# Nanobody mutations at a charged helical site on an integron gene cassette protein

The target, an integron gene cassette protein from Gammaproteobacteria, presents helices and loops on which acidic and basic side chains surround exposed hydrophobic ones. A binder must cover the nonpolar surface while accommodating charges of both signs, which are costly to remove from water. All structures and binding outcomes described here are computed, not measured.

Target sequence: MTPLEKVEALYEELVVSYGDGRQREIRAASKLLLIALFELKEHDNRGWQDLVEDHVRMLRDEPERYRRLIDANRGRTKGLGLEDADLQDFVA

Starting nanobody sequence: QVQLQESGGGLVQAGESLRLSCAASGGTDTIVTMGWFRQAPGKEREFVASISTVSDKTYAMDFVKGRFTISRDNSKNTLYLQMNSLKPEDTAVYYCAADLMFAFYPPAAFYDYWGQGTQVTVSS

Numbering is sequential along each chain and follows no antibody scheme. In the starting model, binder CDR1 lies against target R65, R68, L69 and A72, and CDR2 faces acidic target D50, E53 and D54. CDR3 reaches from target R46 and L51 to R76 and K78. Each round mutates the binder and is compared with the reference, the best design so far.

## Round 1: S to D at position 55, Y to L at position 105, Y to P at position 113

Status of this CDR2 and CDR3 variant: predicted affinity falls far below the reference. No reliable complex emerges, so the new contacts are unknown. Binder S55 hydrogen-bonds to target D54, which an aspartate would probably repel. Leucine also replaces the ring lying against target R46, and proline may strain the backbone at 113, a position without persistent target contact.

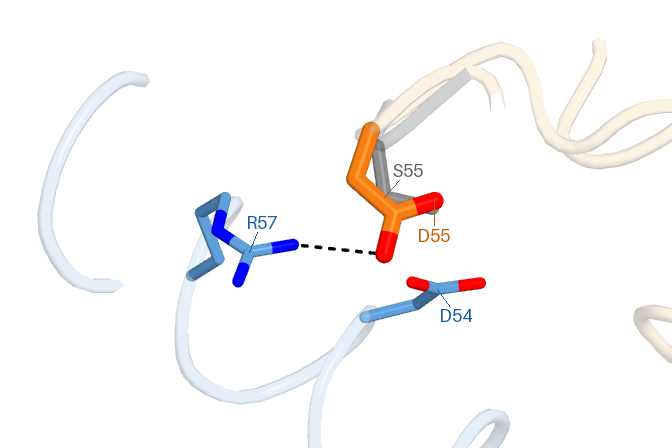
S to D at position 55 beside target D54 and R57, with the old side chain gray, the new one orange and target residues blue. The close-ups each come from a single predicted structure, whose polar contacts are dashed; the text goes by what most predictions agree on, which may be fewer bonds.

## Round 2: T to D at position 30, Y to Q at position 105

Looking at this pair, the predicted binding verdict is strongly unfavorable, and the binder cannot be placed with confidence. Binder T30 in CDR1 rests against target R68, L69 and A72, a largely nonpolar surface that may suit a carboxylate poorly despite the arginine. Glutamine simultaneously removes the CDR3 ring beside target R46.

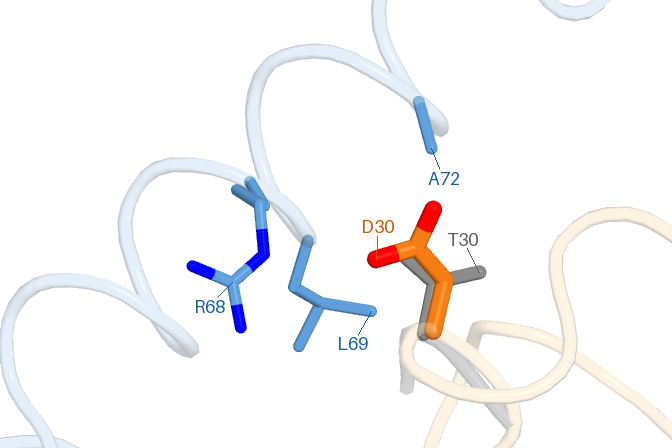
T to D at position 30, with target R68, L69 and A72.

## Round 3: S to V at position 55, L to T at position 100

What this variant does to predicted binding is reduce it sharply, again leaving no dependable model. Valine cannot supply the hydroxyl that binder S55 offers target D54. In CDR3, threonine is shorter and more polar than L100, which covers target A72 and R76. Either loss could matter.

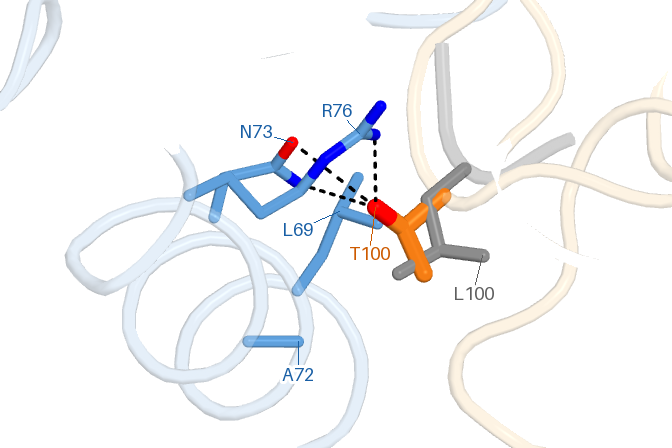
L to T at position 100, with target L69, A72, N73 and R76.

## Round 4: V to T at position 32, D to Y at position 99, D to G at position 112

Status of these mutations: computed affinity is diminished. In CDR1, T32 keeps the contact with target L69. In CDR3, Y99 gives up a salt bridge to target R76, and G112 loses those to R76 and K78, merely grazing G81. The binder repositions: its F102 reaches target L69, while T30 leaves L69 and L100 leaves A72. Removing both acids plausibly loosens the hold on this basic loop.

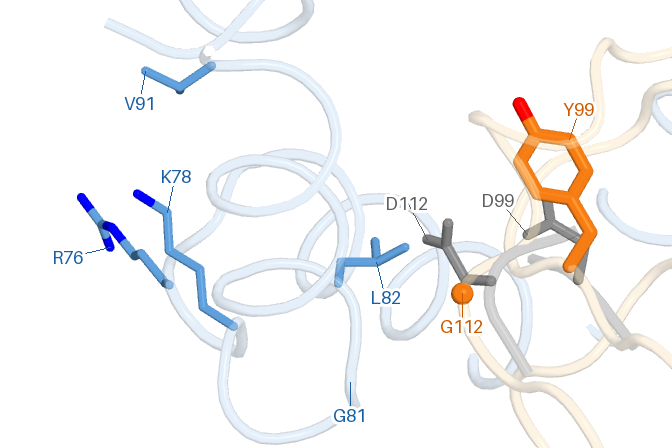
D to G at position 112 and D to Y at position 99, with target R76, K78, G81, L82 and V91.

## Round 5: T to I at position 30, K to R at position 57, Y to L at position 111

Looking at this combination, the predicted binding verdict is favorable, and it becomes the reference. Binder R57 in CDR2 keeps the lysine's salt bridges to target D50 and E53 and adds D54, although it approaches the target's own R57. Its broad guanidinium group may suit the clustered acids.

Binder I30 contacts target R68 and A72 but no longer L69, and V32 gains target M58. In CDR3, L111 drops the tyrosine's marginal contact with target K78. No mutation can be credited alone.

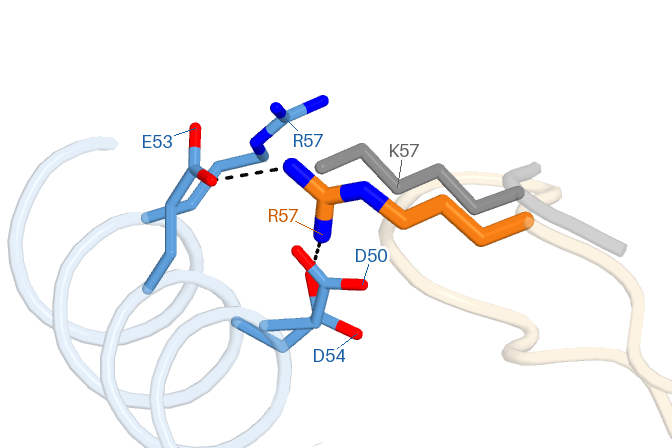
K to R at position 57, with target D50, E53, D54 and R57.

## Round 6: R to N at position 57, D to N at position 99

What this variant does to predicted binding is improve it, so both asparagines are carried forward. Both forfeit salt bridges: binder N57 only brushes target D50, and N99 only brushes R76. Elsewhere, binder M101 and D112 settle against target R76 and F102 gains M58, while F104 leaves G47.

The contacts do not fully explain the gain. Added packing, relief of repulsion from target R57 and a lower cost of burying charge may all contribute.

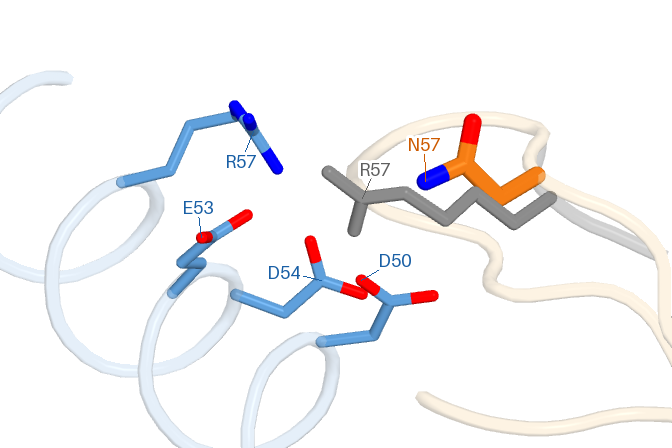
R to N at position 57, with target D50, E53, D54 and R57.

## Round 7: D to E at position 29, S to F at position 52, L to H at position 100

Status of this variant, altered in every CDR: modelled affinity is greatly diminished. Binder E29 keeps the backbone hydrogen bond to target R65 but loses the salt bridge to R68, despite its unchanged charge. F52 trades a hydrogen bond to target D54 for packing against L51 and D54. H100 spreads across target A72, N73 and R76, and F104 gains D44 and G47. The extra packing appears not to compensate for the lost polar pairings.

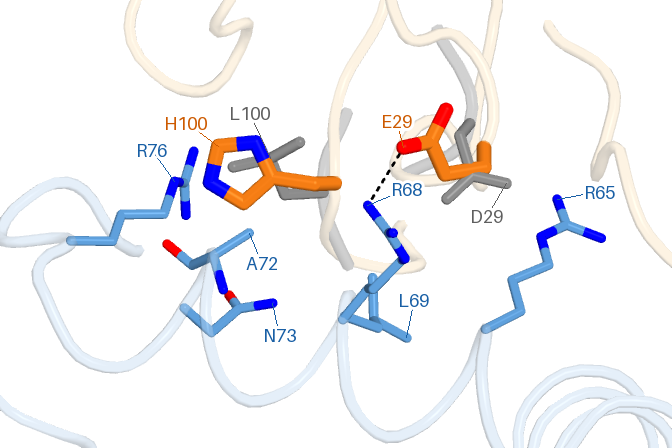
L to H at position 100 and D to E at position 29, with target R65, R68, L69, A72, N73 and R76.

## Round 8: I to V at position 30, A to S at position 109

Looking at these substitutions, the predicted binding verdict is neutral, and the reference stays. Binder V30 touches target R68 and A72 as isoleucine does, suggesting that either branched side chain fits. S109 in CDR3 turns a faint contact with target K78 into a backbone hydrogen bond, while binder M101 loses target R76.

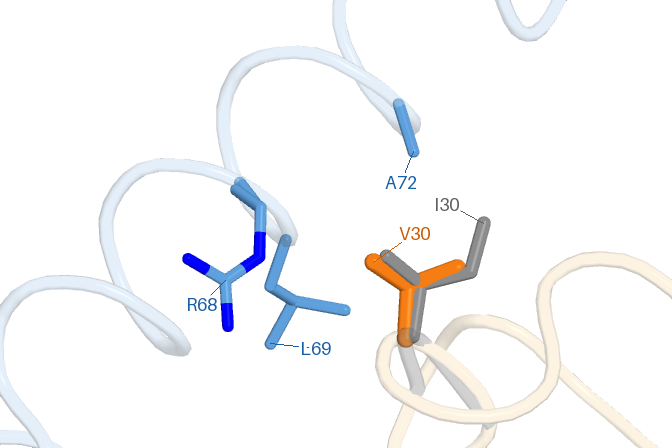
I to V at position 30, with target R68, L69 and A72.

## Round 9: D to K at position 29, D to S at position 112

What this variant does to predicted binding is reduce it severely. Binder K29 lies along target R65 and keeps its backbone hydrogen bond, but the R68 salt bridge disappears. S112 disengages from target R76. The binder moves, and its V32, M101 and F110 also lose contacts, although F104 regains target G47. Both ends of the basic surface lose an acidic partner, a likely cause of the decline.

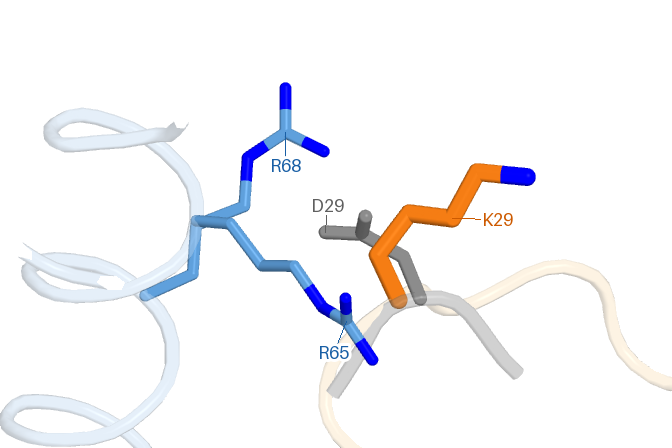
D to K at position 29 near target R65 and R68, with the old binder superimposed on the new pose.

## Round 10: N to W at position 99, F to K at position 102

Status of this CDR3 pair: predicted affinity drops steeply, and no trustworthy arrangement is found. Binder F102 sits against target L51, D54, H55 and M58. Lysine could pair with D54 but would bring a charge into partly hydrophobic surroundings. Tryptophan may also be too bulky beside target R76.

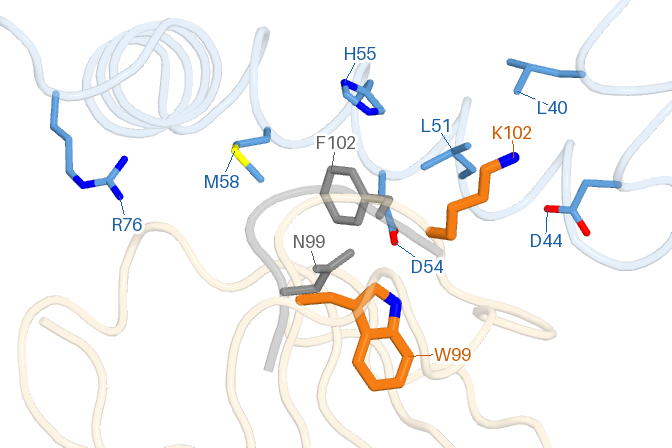
F to K at position 102 and N to W at position 99, with target residues including L51, D54, H55, M58 and R76.

## Round 11: L to F at position 111, D to S at position 112

Looking at these adjacent CDR3 mutations, the computed binding verdict is strongly unfavorable. F111 loses the backbone hydrogen bond that L111 makes to target K78 in the current reference. S112 hydrogen-bonds to target R76, probably a weaker link than the former salt bridge. Binder V32, Y59 and M101 also lose packing, while F104 gains target G47.

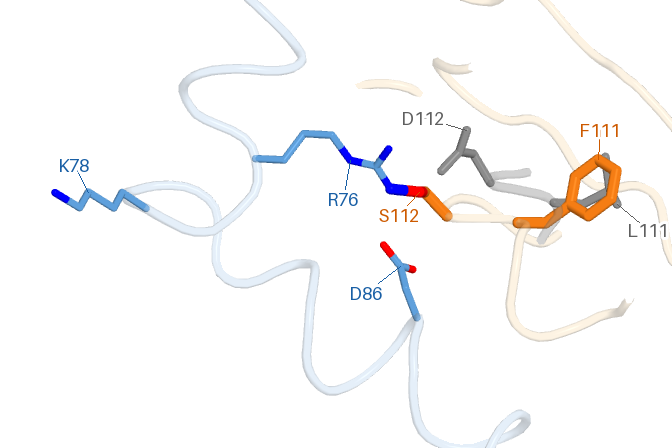
D to S at position 112 and L to F at position 111, with target R76, K78 and D86.

## Round 12: N to R at position 57, F to R at position 104

What this variant does to predicted binding is improve it, making it the reference. Binder R57 restores the salt bridges to target D50 and E53, again near target R57. In CDR3, F104 lies against target D50 and L51, whereas R104 contacts G47 and L51 and forms a salt bridge to D44. Arginine plausibly suits this spot because its chain covers nonpolar surface while its tip reaches an acid.

Binder Y59 loses packing against target D50, and F102 loses L51. Since improved variants have both gained and lost arginine at 57, its own contribution remains uncertain.

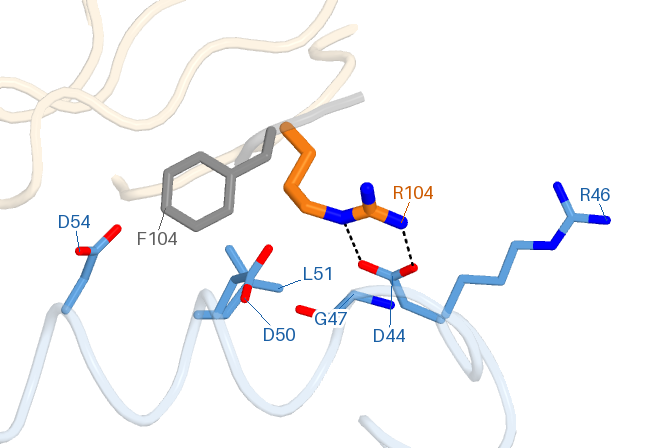
F to R at position 104, with target D44, R46, G47, D50, L51 and D54.

## Round 13: I to W at position 30, S to H at position 55

Status of this CDR1 and CDR2 pair: expected affinity is much diminished. Binder W30 contacts target L69 and A72 in place of R68. H55 preserves the hydrogen bond to target D54 and presses against D54 and R57. The larger rings may disturb the overall fit, since binder R104 loses target L51.

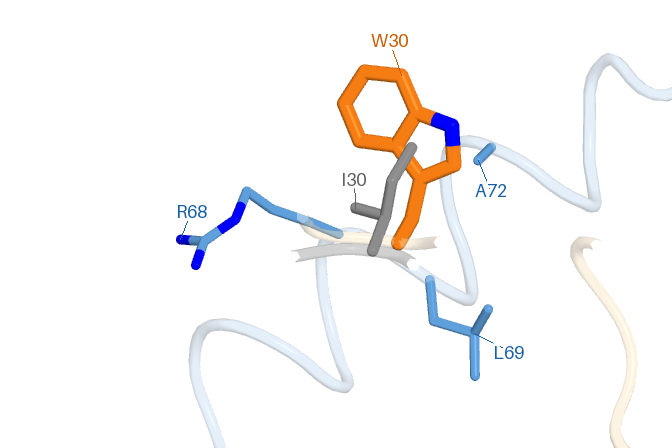
I to W at position 30, with target R68, L69 and A72.

## Round 14: D to T at position 29, S to N at position 55

Looking at these polar replacements, the predicted binding verdict is heavily unfavorable. Binder T29 hydrogen-bonds to target R68 but cannot form a salt bridge. N55 keeps the hydrogen bond to target D54 and adds contact with target R57. Binder V32, R104 and D112 lose packing against target M58, L51 and R76, respectively. Retaining hydrogen bonds seems insufficient when charge and size change.

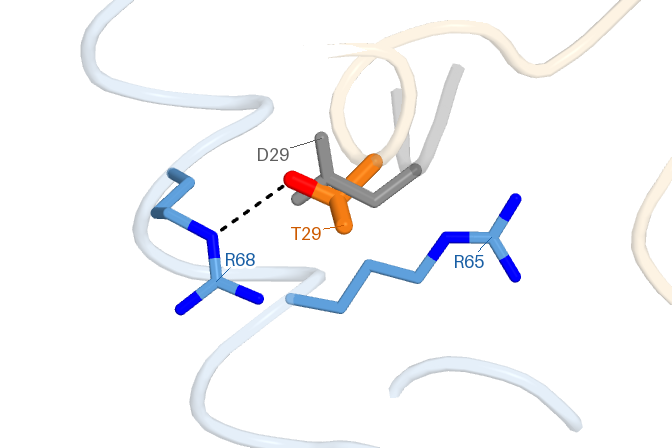
D to T at position 29, with target R65 and R68.

## Round 15: L to S at position 100, R to V at position 104

What this CDR3 variant does to predicted binding is reduce it greatly. Binder S100 keeps the backbone hydrogen bond to target N73 but leaves A72. V104 touches only target G47, losing L51 and the D44 salt bridge. Both side chains appear too short, and renewed packing of binder Y59 against target D50 does not make up the difference.

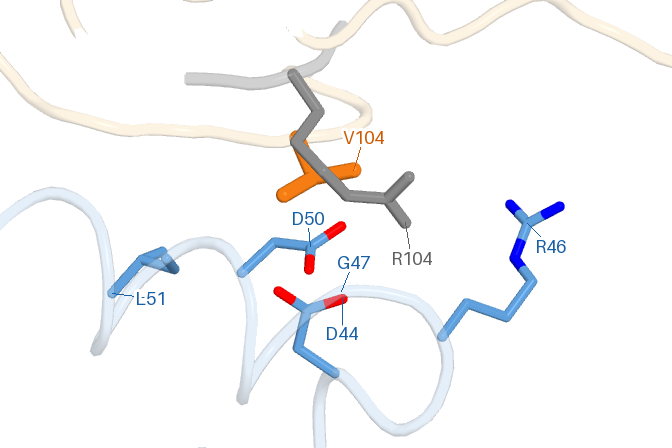
R to V at position 104, with target D44, R46, G47, D50 and L51.

## Round 16: D to N at position 29, T to A at position 53, A to G at position 109

Status of these mutations: predicted affinity is diminished. Binder N29 resembles aspartate in shape and keeps the backbone bond to target R65, but loses the R68 salt bridge. A53 in CDR2 lacks the hydroxyl that hydrogen-bonds to target R65. G109, like alanine, only skims target K78. Weaker pairing with the two arginines is the likeliest explanation.

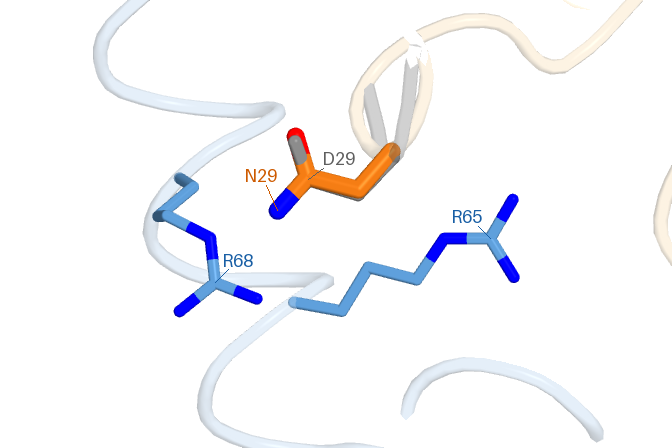
D to N at position 29, with target R65 and R68.

## The final design and what the target favors

The best design is that of round 12, with a confidently modelled interface and far better predicted binding than the start. It carries T to I at position 30, K to R at position 57, D to N at position 99, F to R at position 104 and Y to L at position 111.

Final sequence: QVQLQESGGGLVQAGESLRLSCAASGGTDIIVTMGWFRQAPGKEREFVASISTVSDRTYAMDFVKGRFTISRDNSKNTLYLQMNSLKPEDTAVYYCAANLMFARYPPAAFLDYWGQGTQVTVSS

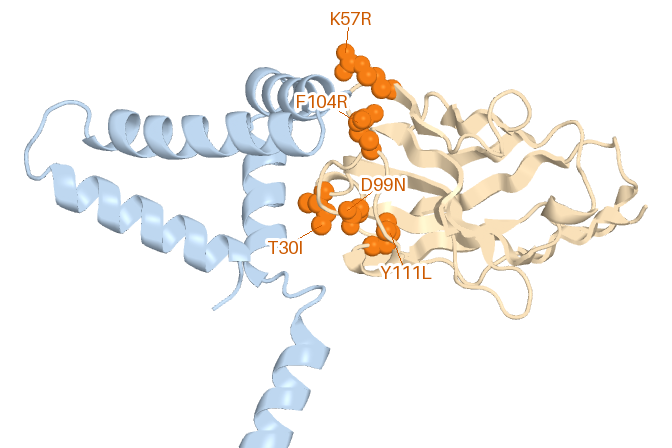
The whole final complex, with the target pale blue, the binder pale orange and side chains that differ from the start as orange spheres.

Every round combines mutations, so preferences at single positions are inferences. The predictions favor aspartate at binder positions 29 and 112, paired with target R68 and R76, and arginine at 104, reaching target D44. Arginine at 57 meets target D50 and E53 but appears less essential, and neutral N99 can serve target R76 through a hydrogen bond.

They also favor small hydroxyl side chains in CDR2, with S52 and S55 facing target D54 and T53 facing target R65. Nonpolar contact comes from isoleucine or valine at binder position 30, V32 and V54 against target M58, L100 against target A72, and F102 against target H55 and M58.

The changes to avoid, according to these predictions, are replacing D29 or D112, exchanging S55 even for another hydrogen-bond donor, and substituting polar residues for L100. Variants with large rings at 30, 52 or 99, or a charge at 30 or 102, also fare poorly, even in the cases where they add contacts.